Biochemist: How does a binder hold a surface where leucines, isoleucines and a phenylalanine sit among lysines and aspartates? It has to cover the greasy side chains while accommodating the charged ones. Our target is a bacterial DUF559 domain-containing protein, and the binder is a 94-residue miniprotein.

The target sequence is MSASAIALQLFSKAGIPAVAEHKFHETRRWRFDYAWPRYRVALEVEGGVWTGGRHTRGKGFLGDVEKYNTAAAMGWRVLRCTPDTLLKFDTIKLIQATLAS

The starting binder is MKSEEEILEELKEAAEYLELVIEIIKENPDLNAGIDFEEFKKVIEELKKDPKNAFKYLYYLYKDLKESGNSELFKAAIDEIEEVKELLKELKKQ

Folding the sequences together gives this model.
């Protein structure tokens, strides 16, 4: 079973069911890894938490900047985590606190 | 500088999280690499009812999780158990 499938089950059991791979833009093919659209909250799992990863380089980074700036302009609150933290209780607590604010 | 009340509330929250973890493991047998569900359930029960007594069960659960595999769910549970151990040490100082 994938970490993504486990995360969806965990969020659901915690009372915060998420929409996976949520398309938030009418014409661009941007998606959030997990979203709570009613609240305009999203959670993005950052690949490659480790230094020197391609996450911070080149075209991938620039595309991410445009995506997240556009999401912010549309009223989204985009939370970030890593593969290592996705399933941790601290991440659930962060989402819960964000949804309640 | 957590009060006893804050520590007990955090322990209750940790028990609720571990309960979610055990439910997921039960529903997904490919995740279960020898986890003793009665042991896991005992940790949850003691954290809610008698946190001082939970310490001995935490040791066995921690050992089982460390030896069972390396799924991200198990790593997350181990991290929370380590936090619980620190909370229990703080509670005893109260």
């Amino acid at each position: 079973m994938s970490a993504s499938a486990i995360a969806l089950q965990l969020f659901s059991k915690a009372g915060i069911p998420a929409v996976a791979e949520h398309k938030f833009h009418e014409t661009r093919r941007w998606r959030f890894d997990y979203a709570w659209p009613r609240y305009r909250v999203a959670l993005e799992v950052e690949g490659g938490v480790w230094t020197g990863g391609r996450h911070t380089r080149g075209k991938g980074f620039l595309g991410d900047v445009e995506k997240y700036n556009t999401a912010a302009a549309m009223g989204w609150r985009v939370l970030r985590c890593t593969p290592d933290t996705l399933l941790k209780f601290d991440t659930i607590k962060l989402i819960q606190a964000t949804l309640a604010s | 500088m957590k009060s006893e009340e804050e520590i007990l509330e955090e322990l209750k929250e940790a028990a609720e999280y571990l309960e979610l973890v055990i439910e997921i493991i039960k529903e997904n047998p490919d995740l279960n690499a020898g986890i003793d569900f009665e042991e896991f359930k005992k940790v949850i029960e003691e954290l809610k009812k008698d946190p001082k007594n939970a310490f001995k069960y935490l040791y066995y659960l921690y050992k089982d999780l460390k030896e069972s595999g390396n799924s991200e769910l198990f790593k997350a549970a181990i991290d929370e158990i380590e936090e619980v151990k620190e909370l229990l040490k703080e509670l005893k100082k109260q």

Structural biologist: Its first and fourth helices supply most of the contacts. Every structure and binding effect here is computed, not measured. Each mutant is built on the best design so far, the incumbent, and compared with it.

Biochemist: What does Y17W do?

Structural biologist: It is predicted to be harmful. Binder Y17, in the first helix, lies against target L10, K88, F89 and I92 and hydrogen-bonds to the backbone of L87. Tryptophan keeps only F89, and binder L20 and L73 lose target L10 and L87, respectively. The larger ring probably fits poorly here.

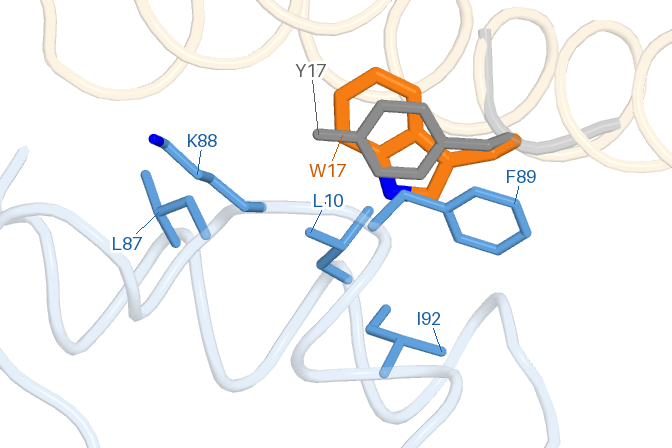
Y17W beside target L10, L87, K88, F89 and I92, with the old side chain gray, the new one orange and the target's residues blue. These views use one predicted model apiece and draw its polar contacts as dashes; the text counts only contacts that most of the models share.

Biochemist: What about I24A, E72L and L73V together?

Structural biologist: Predicted affinity falls sharply. Shortening binder position 24 removes its contact with target K13, and valine at 73, in the fourth helix, keeps target I6 but loses L87. Like the glutamate before it, L72 only grazes the target. Binder Y17 and L20 also leave target L10. Thinner hydrophobic packing is a plausible cause, though the mutations can't be separated.

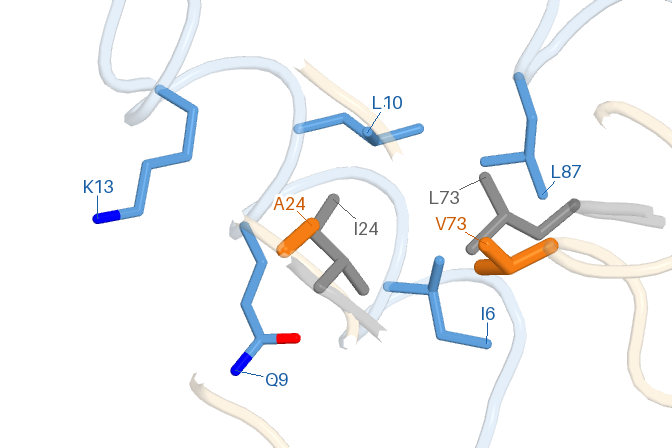
I24A and L73V with target I6, Q9, L10, K13 and L87.

Biochemist: And Y17N?

Structural biologist: That is expected to hurt badly. No reliable binding arrangement emerges, so there are no new contacts to read. Asparagine can form hydrogen bonds, but it presumably lacks the reach and nonpolar surface with which tyrosine spans target L10, F89 and I92.

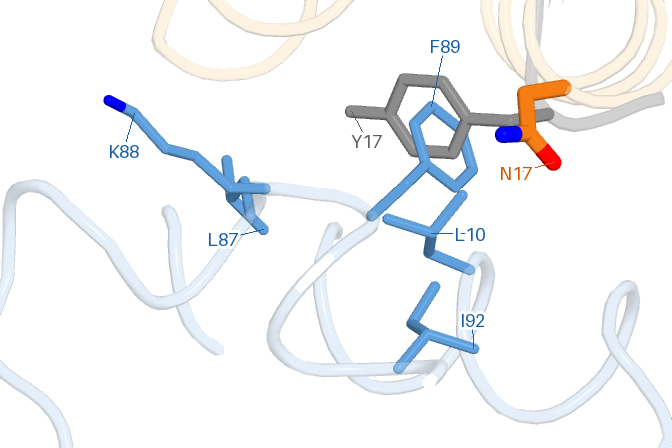
Y17N near target L10, L87, K88, F89 and I92.

Biochemist: How does Y17D fare alongside E27I and L73S?

Structural biologist: The combination is predicted to be severely damaging, and its placement on the target is uncertain. It gives up the tyrosine ring, the acid that pairs with target K13, and the leucine that covers target I6 and L87. Any of these could contribute.

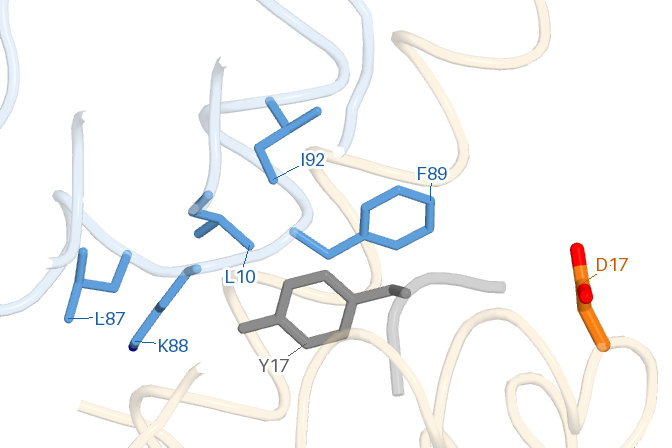
Y17D laid onto the incumbent's pose, with target L10, L87, K88, F89 and I92.

Biochemist: Suppose we take Y17F, A76V and D79P.

Structural biologist: Predicted affinity drops steeply. Phenylalanine retains target L10 and F89, but loses K88 and I92 and has no hydroxyl to offer the L87 backbone. Binder positions 76 and 79 both let go of target K88, and proline may distort the fourth helix. A new salt bridge from binder E13 to target K93 accompanies the loss of one from binder E23 to target K13. We can't blame the missing hydroxyl alone.

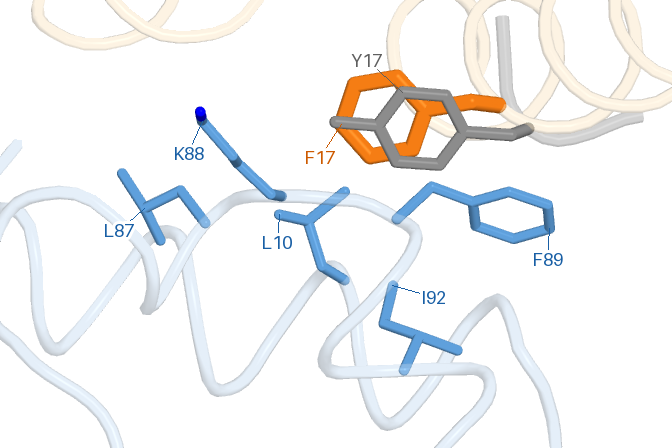
Y17F with target L10, L87, K88, F89 and I92.

Biochemist: What happens with E27Q, L73I and E80R?

Structural biologist: They are predicted to be very harmful together. Binder Q27 makes a hydrogen bond to target K13 in place of a salt bridge, and the bridge from binder E23 disappears too. Positions 73 and 80 keep their partners, but binder Y17 and L20 lose target L10, and binder E83 approaches the like-charged target D90. Poorer charge pairing may be part of the cost.

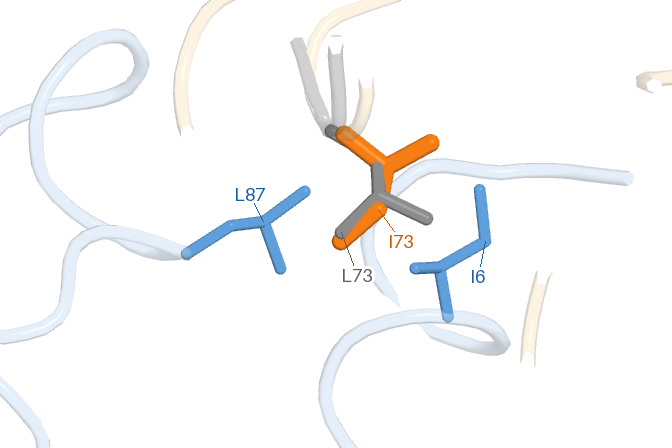
L73I beside target I6 and L87.

Biochemist: Does E13I on its own change anything?

Structural biologist: It is expected to hurt. Isoleucine touches target F89 just as glutamate does, so the greasier side chain finds no new partner. Farther away, binder L31 loses target I6 and binder L73 loses L87. That suggests a shifted fit, though the local contacts don't explain why.

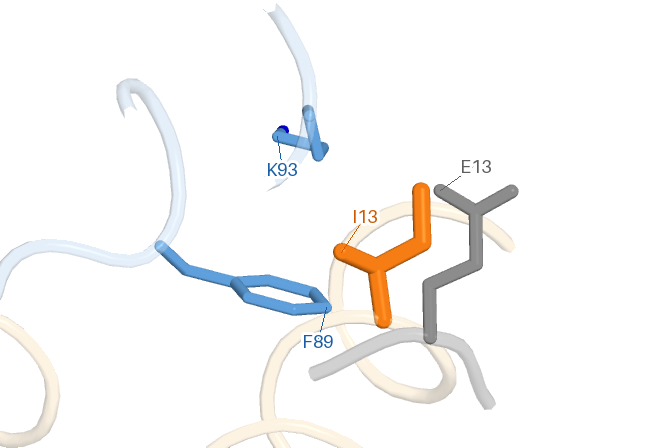
E13I with target F89 and K93.

Biochemist: And E13R with I24V and E80H?

Structural biologist: Predicted affinity falls. Binder R13 touches target F89 and K93, placing its positive charge beside the lysine's, where repulsion is likely. The shorter V24 no longer reaches target K13, while H80 stays against F89. Binder Y17 also loses target L10 and K88, so there are several possible causes.

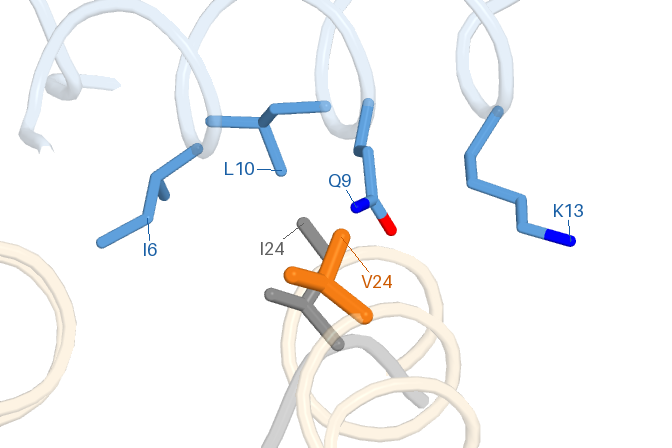
I24V near target I6, Q9, L10 and K13.

Biochemist: How about E13M, Y17E and D79M?

Structural biologist: This mutant is predicted to be highly damaging, and it yields no trustworthy model of the complex. Glutamate at binder position 17 would bring a charge to the largely nonpolar patch that tyrosine covers. That is a reasonable suspect, but the methionines may matter too.

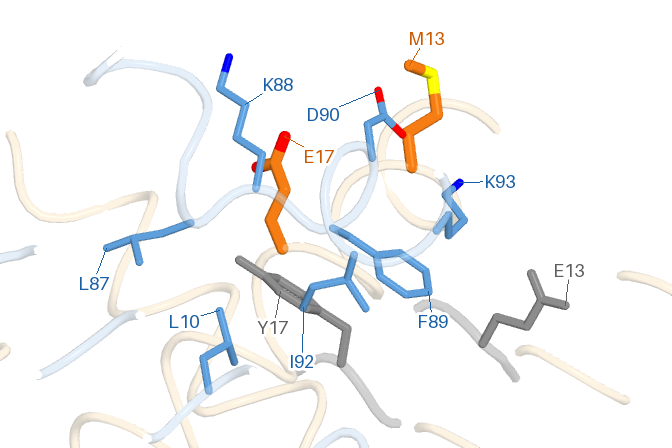
Y17E and E13M laid onto the incumbent's pose, with target L10, L87, K88, F89, D90, I92 and K93.

Biochemist: What does L20E do?

Structural biologist: It is predicted to be harmless, with no clear gain, so the starting design remains the incumbent. Binder L20, in the first helix, touches target L10, K13 and A14. Glutamate keeps only K13 and forms no salt bridge with it. The leucine's other contacts appear dispensable.

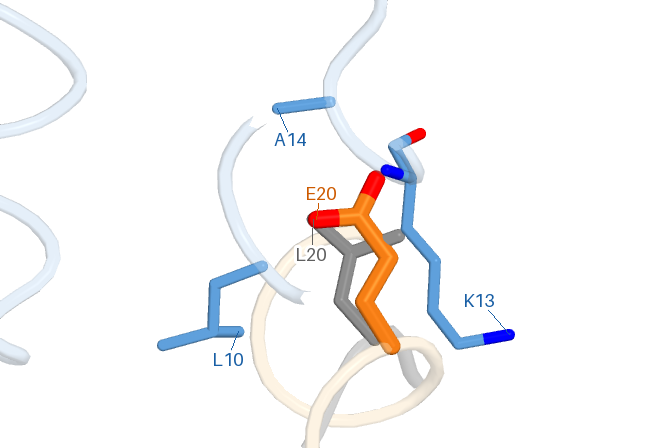
L20E with target L10, K13 and A14.

Biochemist: Next is E13S with E72R and E80F.

Structural biologist: These are expected to hurt considerably. Binder R72 gains a salt bridge to target D84, and F80 stays against target F89. However, S13 scarcely reaches F89, and binder Y17 loses target L10. A new ion pair is no guarantee of a better interface when packing loosens elsewhere.

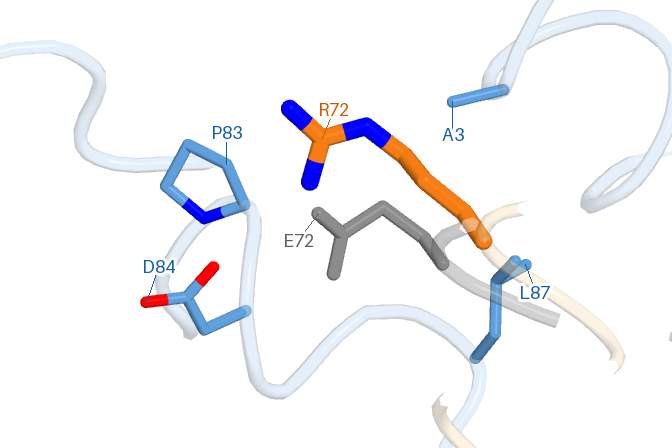
E72R near target A3, P83, D84 and L87.

Biochemist: And L20Y?

Structural biologist: It is predicted to be helpful, and this mutant becomes the incumbent. Tyrosine rests against target K13 and A14 while giving up L10. An aromatic face may suit the lysine's long side chain, but no new partner appears, so the contacts alone don't account for the gain.

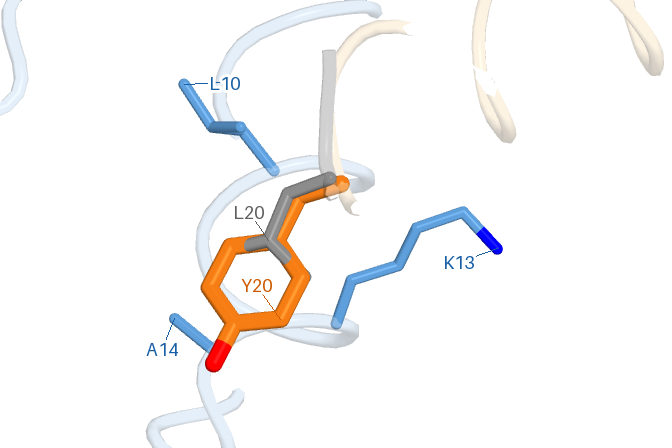
L20Y with target L10, K13 and A14.

Biochemist: With Y20 carried forward, what does E80R do alone?

Structural biologist: Predicted affinity falls. Like the glutamate, binder R80 lies against target F89, and it finds no acidic partner. Binder E13 gains a salt bridge to target K93 and Y20 reaches target L10, but binder D79 loses target K88 and binder E83 comes close to target D90. Those last changes may outweigh the gains.

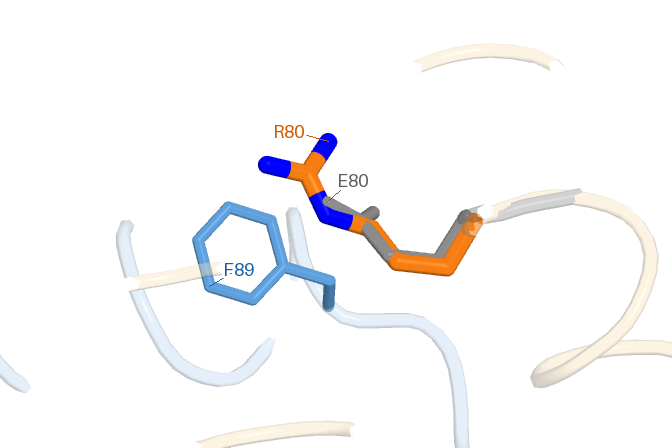
E80R beside target F89.

Biochemist: What if E80R comes with A14S and Y20A?

Structural biologist: That set is predicted to be advantageous, and all of it passes into the new incumbent. Binder R80 now forms a salt bridge with target D90 while still touching F89. Binder E10 joins it on F89, and binder E13 pairs with target K93, although D79 again loses K88. Binder A20 touches only target K13, and S14, like the alanine it replaces, just brushes F89. Since E80R alone is expected to hurt, its effect seems to depend on the other mutations. Perhaps they let the binder settle differently, but neither can be credited individually.

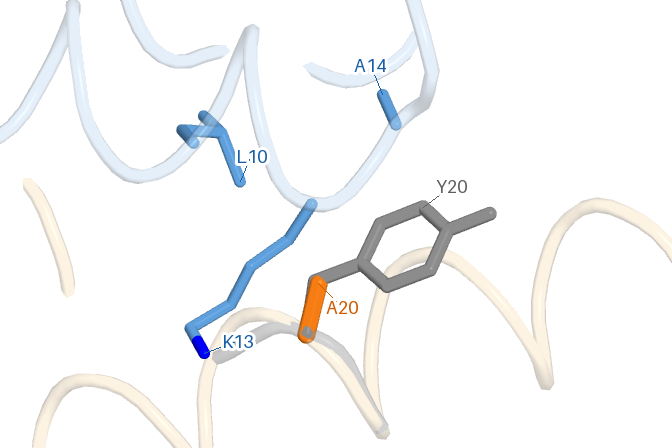
Y20A with target L10, K13 and A14.

Biochemist: What about Y59V?

Structural biologist: It is predicted to be tolerated, with no clear advantage, and is not kept. Binder position 59 lies in the third helix, and neither side chain makes lasting contact with the target, which probably explains the indifference.

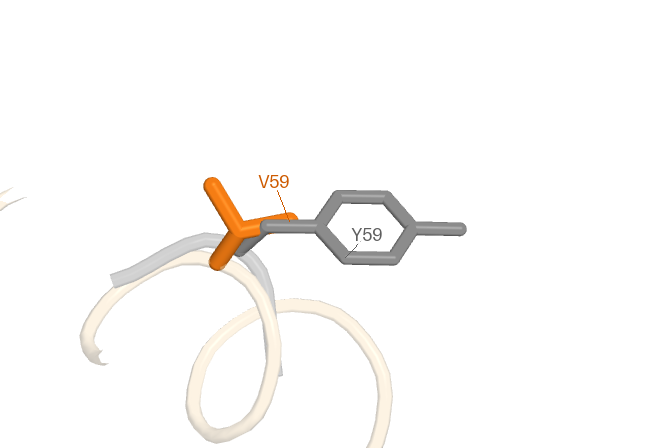
Y59V, with no target residue close enough to be drawn.

Biochemist: And E13D?

Structural biologist: Predicted affinity holds about level, so E13 stays. Aspartate preserves the binder's contacts with target F89 and K93, including the salt bridge to the lysine. In this setting, either acid seems long enough.

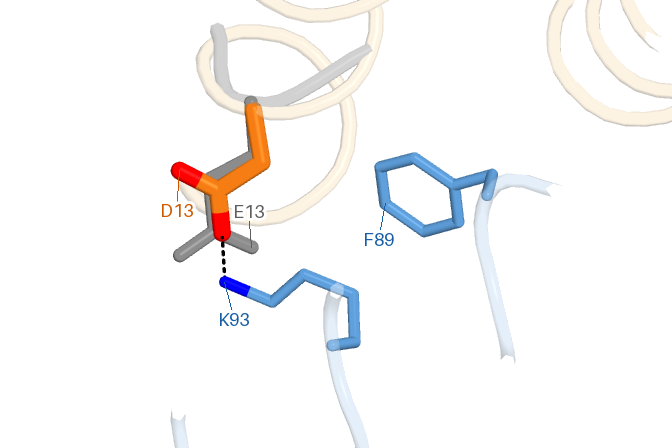
E13D with target F89 and K93.

Biochemist: How does S14V fare?

Structural biologist: It is predicted to be strongly harmful. Valine makes fuller contact with target F89 than serine does, but binder E10 loses F89 and binder Y17 loses target I92. The branched side chain probably crowds the phenylalanine and disturbs the packing around it.

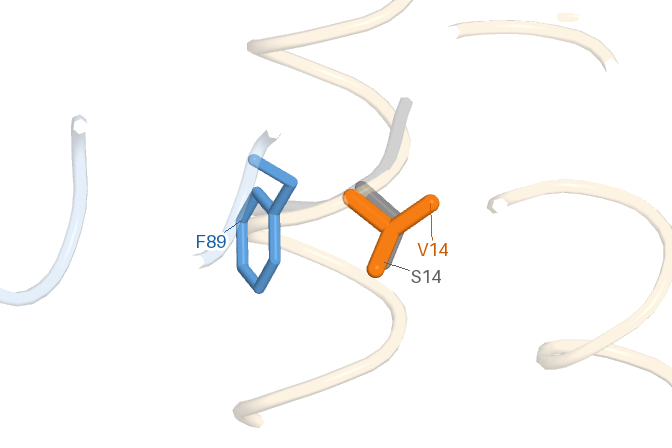
S14V beside target F89.

Biochemist: Which design comes out best overall?

Structural biologist: The one carrying A14S, L20A and E80R relative to the start. Its predicted binding is far better than the starting design's, and its interface is modelled with confidence.

Its sequence is MKSEEEILEELKESAEYLEAVIEIIKENPDLNAGIDFEEFKKVIEELKKDPKNAFKYLYYLYKDLKESGNSELFKAAIDRIEEVKELLKELKKQ

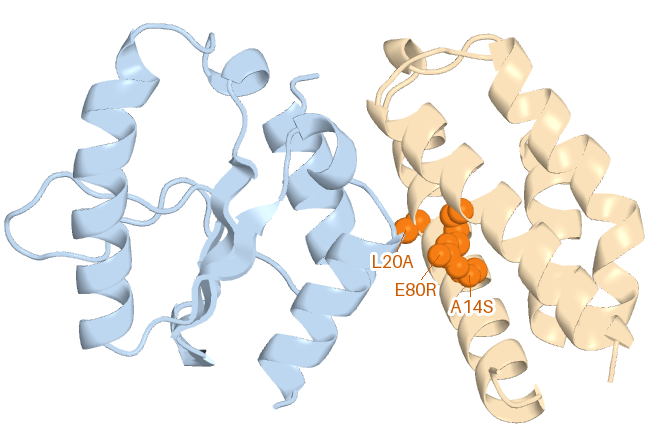
The whole final complex, with the target pale blue, the binder pale orange and side chains that differ from the start as orange spheres.

Biochemist: So what does this target want from a binder?

Structural biologist: The predictions favor tyrosine at binder position 17, spanning target L10, K88, F89 and I92 and hydrogen-bonding to the L87 backbone. They also favor keeping the nonpolar I24 against target Q9, L10 and K13, L73 against I6 and L87, and A76 against L87 and K88, though those positions change only in combinations.

Around that core, the preferred design matches the target's charges. Binder E23 and E27 pair with target K13, either acid at binder position 13 pairs with target K93, and binder R80 pairs with target D90, though only in the company of S14 and A20. Position 20 accepts varied side chains, while position 14 seems to need a small one.

The predictions argue against tryptophan or a small polar residue at binder position 17, isoleucine at 13, valine at 14, and probably a positive charge beside target K93. They also discourage gaining a contact at the expense of the packing around Y17.